The target is a DUF952 domain-containing protein from Alphaproteobacteria.

Target sequence: MMQGPVIHKILPQDVHDQMSNRGEFVGWRDDLDDGFIHCSTTPQLAGTLAKHFEGFDRLVLLSFDAAILPGVTWETSRNNMQFPHIYGPLDLTKAFSTQLLIRGDDGQFAMPEDLA

Starting nanobody, numbered sequentially along its chain: EVQLVESGGGLVEAGGSLRLSCVASGLTGLRYGMAWFRQVPGQEREFVSHITFSGRYTYYADSVKGRFTISRDNAKNAMYLQMNELKPDDTAVYYCAAVLFLKAPPSVESIYAFWGQGTQVTVSS

Computed backbone of the complex, before any changes:
């Protein structure tokens, strides 16, 4: 049973494959520069994909119940929007959903139908 | 060897301004967040401000929001604190600190691995 809001982490497939068996993810790219793990809510996914993933055709979408993760903090970021940030490592095995996002011929990622 | 060296402290009248600097050495090639803490003798160290390595995120204690501005220049390995509208309650030793990974929010003193020696700020009424 979900206890809180759904948050997502998007990773390149190779980054996910290297990290999926460890259970401890400390970040990649901007996470390392900022010192915490950036996540997105479902409404924020399209913006995240457009801003940060233009050069990728295949990505992994991991979804989490924010209430069961340690260290989730909601902080103002770009456009005065609140984004979920994780202070501390993220256990990727706690994702309740792991899905592949593939960029279509129209240049946009096809979002899974069961995202809410 | 990691060293953090603060400068820019001094005596200033209430309502005045000071700019603190902290230069880091020994961290070249690493990504690190930086913060200011302050301490009145006999009291616990108090969080003042933090800036991420990228500079994209800044954090402030409520007591200084709107008056203090943190910034950094990674080409110079330096962090700055612009302190405006200073009050006698801002009198303290100001410490520079650095952290490689935020395993807790940046206001949590215990996550910082490296500390400077401090610089005195005194605000007279």
């Amino acid at each position: 049973m979900m206890q809180g809001p759904v948050i997502h982490k998007i990773l390149p497939q190779d980054v996910h494959d290297q990290m999926s068996n460890r259970g401890e993810f400390v970040g990649w790219r901007d996470d390392l520069d900022d010192g915490f793990i950036h996540c997105s809510t479902t409404p924020q996914l399209a913006g995240t994909l457009a801003k940060h993933f233009e050069g990728f055709d295949r990505l992994v979408l991991l979804s989490f119940d924010a209430a069961i993760l340690p260290g989730v903090t909601w902080e103002t970021s770009r456009n005065n929007m609140q984004f979920p940030h994780i202070y501390g490592p993220l256990d990727l095995t706690k994702a309740f959903s792991t899905q592949l996002l593939i960029r279509g011929d129209d240049g946009q990622f096809a979002m899974p139908e069961d995202l809410a | 060897e990691v060293q953090l060296v603060e400068s820019g402290g001094g005596l200033v009248e209430a309502g005045g301004s000071l700019r603190l600097s902290c230069v880091a050495s020994g961290l070249t090639g690493l990504r690190y967040g930086m913060a200011w803490f302050r301490q009145v003798p006999g009291q616990e160290r108090e969080f003042v401000s933090h800036i991420t390595f990228s500079g994209r995120y800044t954090y402030y204690a409520d007591s200084v929001k709107g008056r203090f501005t943190i910034s950094r220049d990674n080409a110079k390995n330096a962090m700055y604190l612009q302190m405006n509208e200073l009050k006698p309650d801002d009198t303290a030793v100001y410490y520079c600190a650095a952290v490689l990974f935020l395993k807790a929010p940046p206001s949590v003193e215990s996550i910082y691995a490296f500390w400077g020696q401090g610089t005195q700020v005194t605000v007279s009424s």

All structures and binding outcomes described here are computed predictions, not measurements.

Is it correct to say that F101Y/K103Y outperforms the starting design? Yes, it is predicted to bind far better. In the binder's CDR3, Phe101 lies against target Val26, Gly88 and Pro89, whereas Tyr101 keeps only Gly88. Position 103 grazes target Tyr87 and Gly88 as either residue, and binder Phe53 and Leu102 lose backbone hydrogen bonds to target Asp33 and Gly35, respectively. These contacts do not explain the gain, and neither substitution can be credited alone. Both enter the baseline, the best design so far.

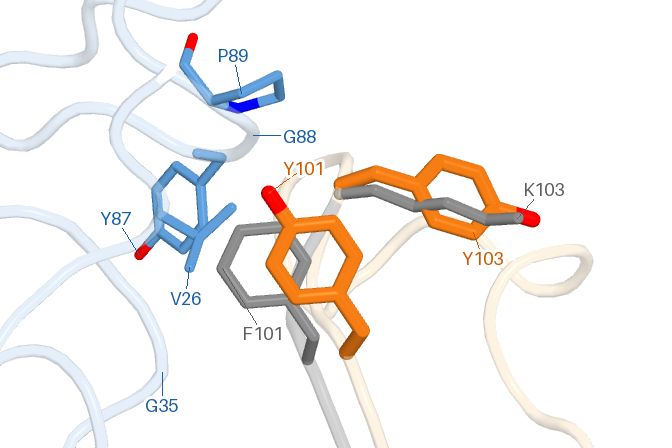
F101Y/K103Y, with old side chains in gray, new ones in orange, and target Val26, Gly35, Tyr87, Gly88 and Pro89 in blue. The close-ups each come from a single predicted structure, whose polar contacts are dashed; the text counts only contacts that most of the models share.

Does R31K/Y59H improve complementarity with the target? No, predicted binding worsens sharply. In the baseline, Arg31 of CDR1 rests on target Leu32 and Asp33, forming a salt bridge with the latter, while Tyr59 of CDR2 hydrogen-bonds to target Glu75 and Tyr87. The candidate cannot be placed reliably. Shorter side chains may miss these partners, but either substitution could be responsible.

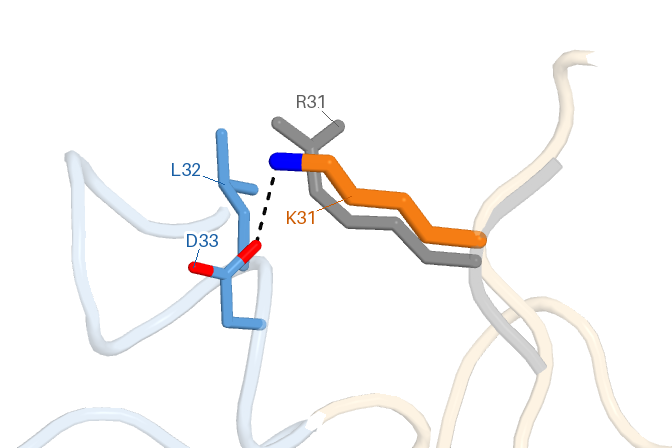
R31K beside target Leu32 and Asp33.

Does Y59W sacrifice predicted binding strength? Yes, a great deal. Binder Tyr59 fits against target Glu75 and bonds to it and Tyr87, but with tryptophan no dependable pose emerges. The larger ring may be too bulky for this site.

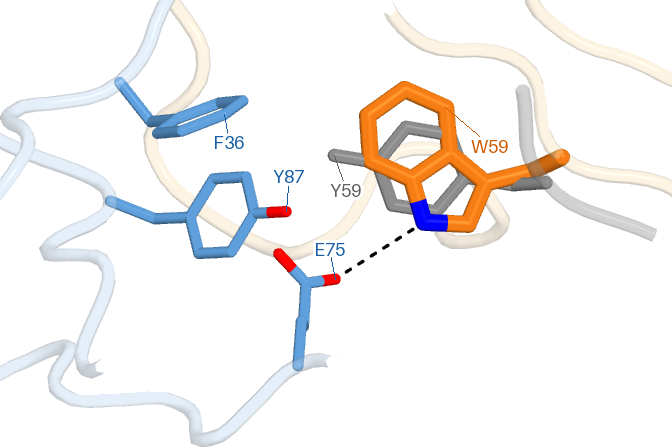
Y59W with target Phe36, Glu75 and Tyr87.

Is S54T/Y59W favourable or unfavourable for binding? Strongly unfavourable, as modelled. Ser54 in CDR2 shares a backbone hydrogen bond with target Asp33 and also bonds to Asp34. The candidate's placement is uncertain, and since Y59W is already damaging alone, this says little about threonine at 54.

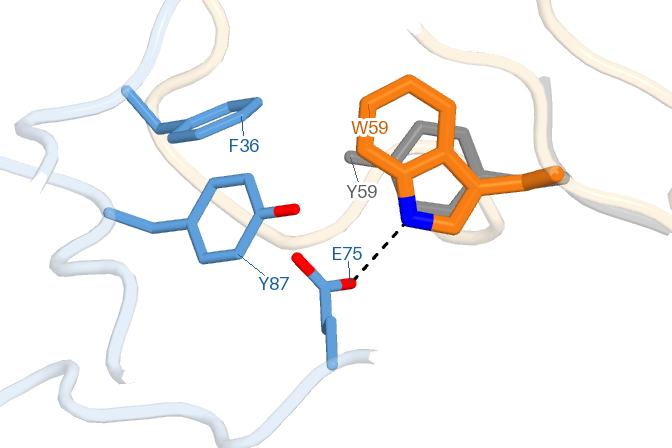
The Y59W substitution of this pair, near target Phe36, Glu75 and Tyr87.

Would you call Y101K/P105D a gain or a loss? Seemingly a large loss in predicted binding. Binder Tyr101 and Pro105 sit against target Gly88 and Tyr87, respectively, and the candidate yields no trustworthy complex. Charges may suit this uncharged patch poorly, and removing proline may loosen CDR3, but the effects cannot be separated.

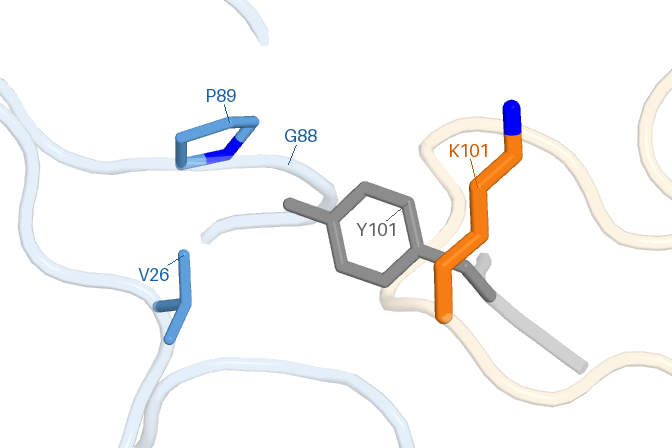
Y101K alongside target Val26, Gly88 and Pro89.

Is it fair to say that L102M outperforms the baseline? Yes, it is predicted to bind better. Like leucine, Met102 in CDR3 lies against target Gly35 and Tyr87 and makes a backbone hydrogen bond with Gly88. The partners are unchanged, so a closer fit by the flexible, unbranched side chain is only a guess. Met102 joins the baseline.

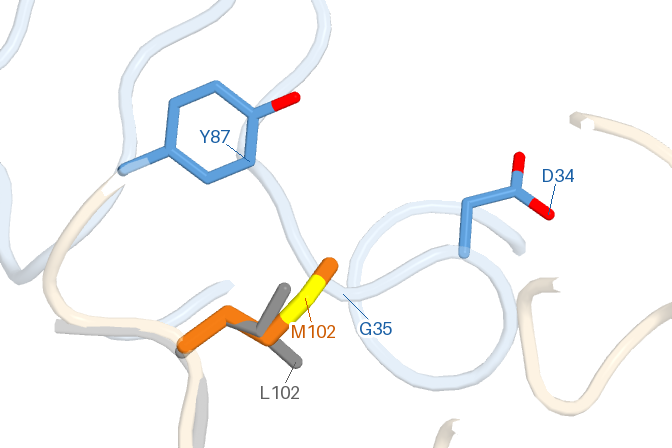
L102M among target Asp34, Gly35 and Tyr87.

Does A104S improve the fit at the interface? No, computed binding is about the same. This CDR3 residue only brushes target Tyr87 in either form, so the added hydroxyl probably has little to act on. Ala104 stays.

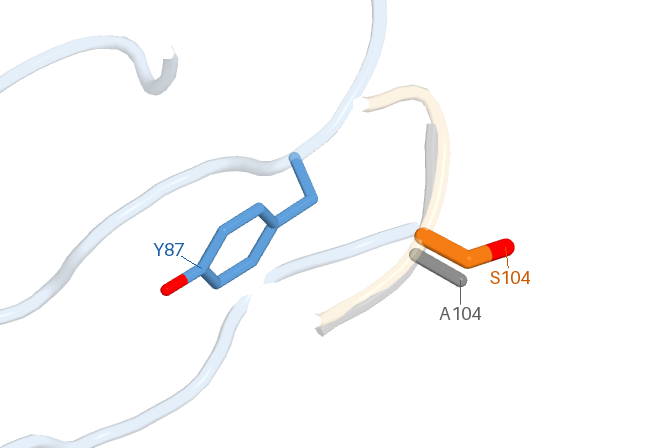
A104S next to target Tyr87.

Does Y57L give up predicted binding strength? Yes, and the loss is large. Tyr57 in CDR2 nestles against target Asp34, Phe36, His38 and His85, while leucine reaches only Asp34 and Phe36. Binder Ser54 also loses its hydrogen bonds to target Asp33 and Asp34, and binder Tyr59 its bond to Glu75, although binder Pro105 gains contact with target Thr73. The broad ring seems both to fill this site and to steady its neighbours.

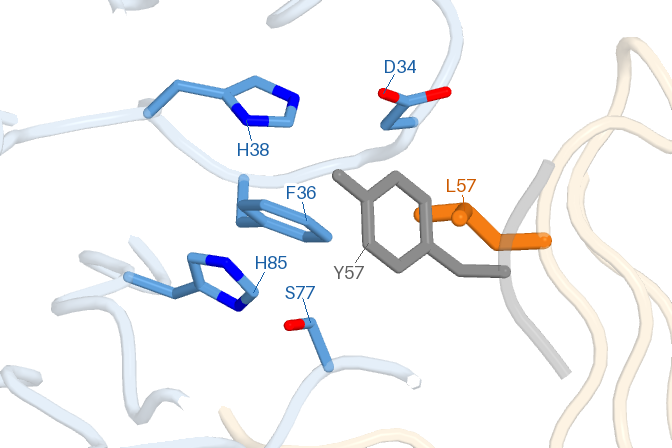
Y57L with target Asp34, Phe36, His38, Ser77 and His85.

Is Y103F favourable or unfavourable? Neither; it looks neutral in the prediction. Both rings merely skim target Tyr87 and Gly88, suggesting that the hydroxyl at this CDR3 position contributes little. The baseline keeps Tyr103.

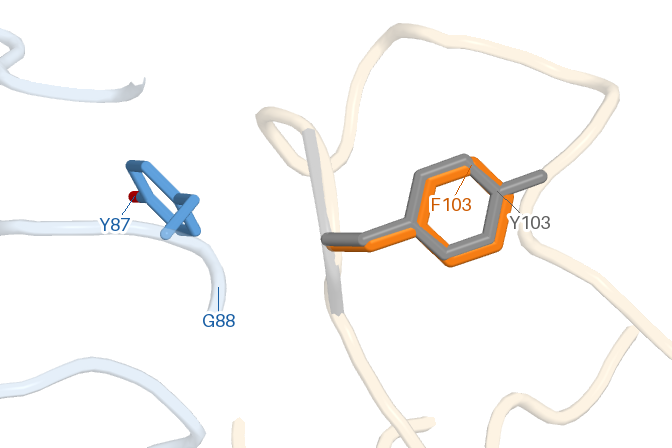
Y103F beside target Tyr87 and Gly88.

Is M102L/Y103R a gain or a loss, in your view? By the prediction, a heavy loss. In the baseline, Met102 presses on target Gly35 and Tyr87 while binder Tyr103 hardly engages; the candidate has no reliable pose to compare. Restoring leucine undoes an earlier gain, but this pair alone cannot show what arginine does.

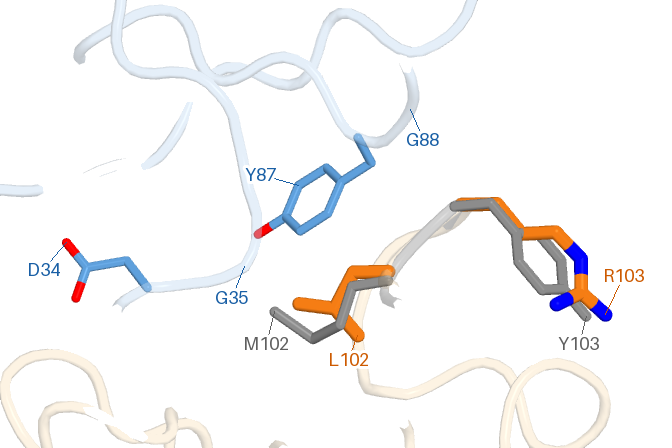
M102L/Y103R with target Asp34, Gly35, Tyr87 and Gly88.

Is it correct that Y57N outperforms the baseline? No, it is predicted to underperform by a wide margin. Binder Asn57 retains target Phe36 but gives up Asp34, His38 and His85. A small polar residue thus falls short as leucine does, which suggests that the site needs tyrosine's reach and aromatic surface.

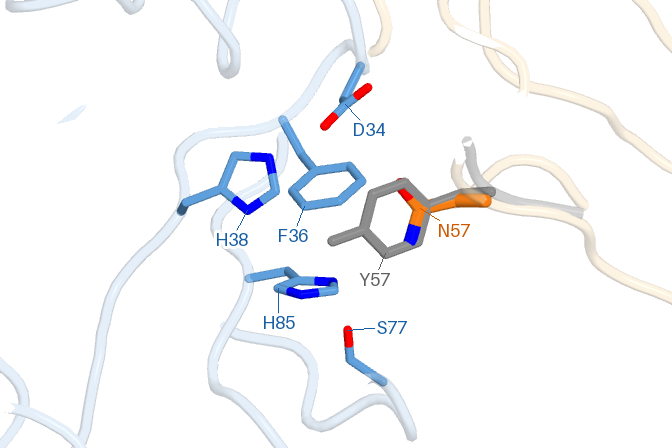
Y57N among target Asp34, Phe36, His38, Ser77 and His85.

Does T52R/Y101F improve complementarity? No, modelled binding becomes far worse. Thr52 of CDR2 sits against target Asp34, and binder Tyr101 against target Gly88; after the substitutions, the binder's position is unresolved. Arginine might be too long despite the nearby negative charge, but losing the hydroxyl at 101 could also matter.

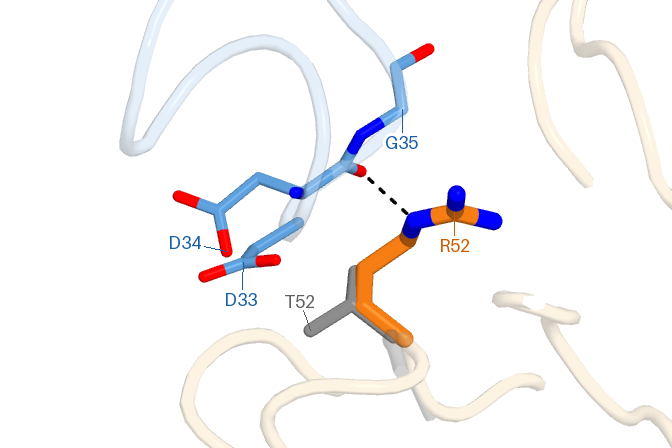
T52R near target Asp33, Asp34 and Gly35.

Does Y59F sacrifice predicted strength? No, it is essentially preserved. Binder Phe59 still leans on target Glu75, though the hydrogen bonds to Glu75 and Tyr87 disappear. Set beside the tryptophan result, this suggests that ring size and shape matter more than the hydroxyl. Tyr59 is retained.

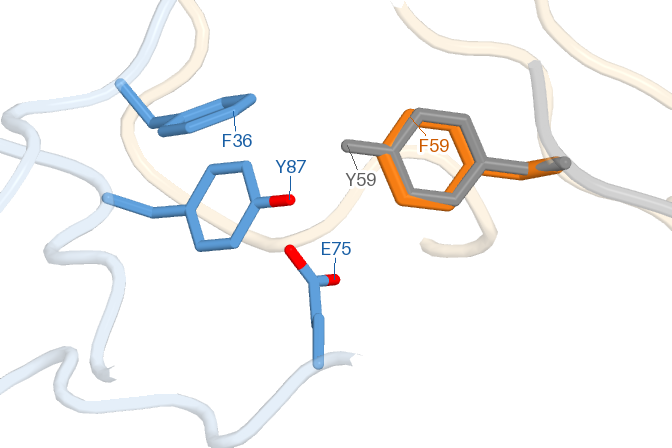
Y59F with target Phe36, Glu75 and Tyr87.

Does Y103R count as favourable or unfavourable? Neither; computed binding is about level. Binder Arg103 lightly touches target Pro89 as well as Tyr87 and Gly88, and binder Tyr101 gains contact with Pro89. Meanwhile, binder Tyr57 loses target His85, and binder Tyr59 its bond to Glu75. Position 103 appears tolerant, so the M102L/Y103R loss probably reflects leucine or the combination. The baseline is unchanged.

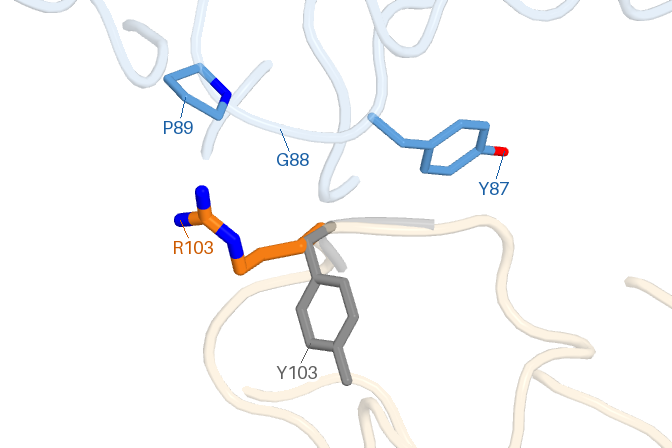
Y103R beside target Tyr87, Gly88 and Pro89.

Would you judge T52H a gain or a loss? Seemingly a loss, as modelled. Binder His52 keeps the contact with target Asp34, adds a hydrogen bond to its backbone and reaches Phe36, but the pose shifts. Binder Arg31 loses its packing against target Leu32 and Asp33 and its salt bridge, bonding to the Asp33 backbone instead. Binder Phe53 and Tyr57 pick up target Asp34 and Ser77, respectively. The larger side chain apparently displaces more valuable contacts than it creates.

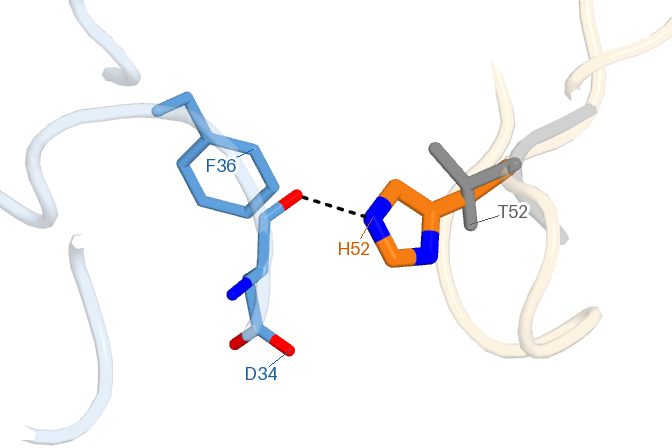
T52H with target Asp34 and Phe36, the old binder laid onto the new pose.

Can F53W/P106L be said to outperform the baseline? No, it is expected to bind far worse. Phe53 in CDR2 has only glancing contact with target Asp33, while Pro106 in CDR3 rests on target Tyr87. No convincing pose is found for the candidate. Extra bulk at 53, lost rigidity at 106, or both could be the cause.

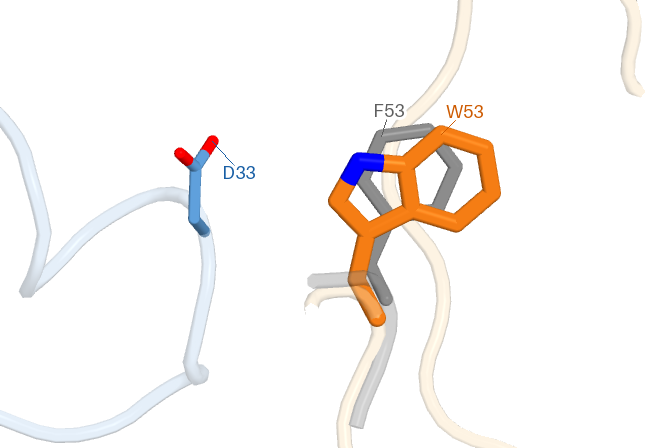
F53W next to target Asp33.

Does T52V improve complementarity at the interface? Yes, predicted binding improves. Binder Val52 meets target Asp34 as threonine does, while binder Tyr57 loses target His85 and binder Tyr59 its bond to Glu75, so the contacts do not account for the gain. Valine has a methyl in place of threonine's hydroxyl, and the site may prefer a compact, nonpolar group. Val52 is carried forward.

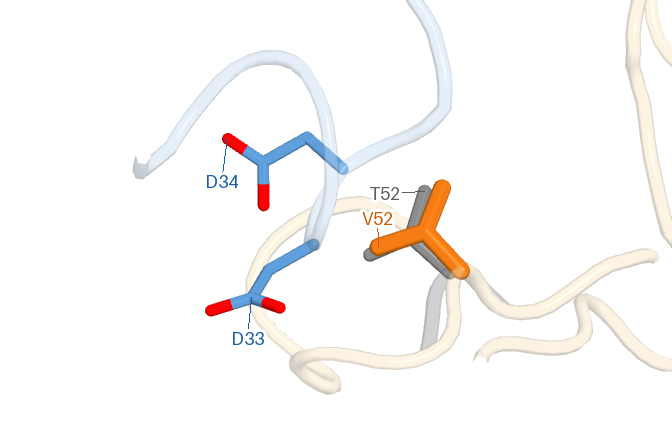
T52V beside target Asp33 and Asp34.

The best design overall carries T52V/F101Y/L102M/K103Y. It is predicted to bind far better than the starting nanobody, with a confidently modelled interface.

Final sequence: EVQLVESGGGLVEAGGSLRLSCVASGLTGLRYGMAWFRQVPGQEREFVSHIVFSGRYTYYADSVKGRFTISRDNAKNAMYLQMNELKPDDTAVYYCAAVLYMYAPPSVESIYAFWGQGTQVTVSS

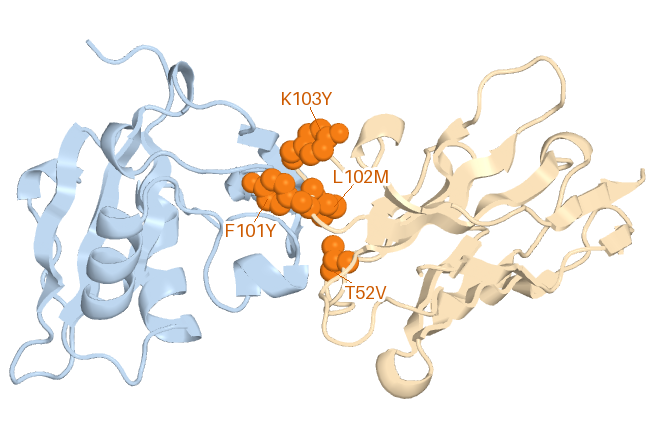
The whole final complex, with the target in pale blue, the binder in pale orange and side chains that differ from the start as orange spheres.

The predictions favour a binder that covers both the target's acidic stretch from Asp30 to Asp34 and its loop around Tyr87 and Gly88. At the acidic stretch, binder Arg31 forms a salt bridge with Asp33, and binder Arg56 with Asp30 and Asp34, while binder Phe53 and Ser54 bond to the Asp33 backbone. These roles are read from the modelled structure, as none is tested alone. Binder position 52 does best with compact valine, and 57 with tyrosine spanning target Asp34, Phe36 and His38. Position 59 accepts tyrosine or phenylalanine.

At the target's loop, the predictions prefer methionine to leucine at binder position 102. The best design also sets its Tyr101 on target Gly88 and its Pro105 and Pro106 on target Tyr87, although these positions change only in paired substitutions. Binder positions 103 and 104 are peripheral and tolerate the single substitutions tried. The results argue against bulk at 52, smaller side chains at 57, tryptophan at 59 and, less certainly, charges at 101 and 105 or removal of the CDR3 prolines.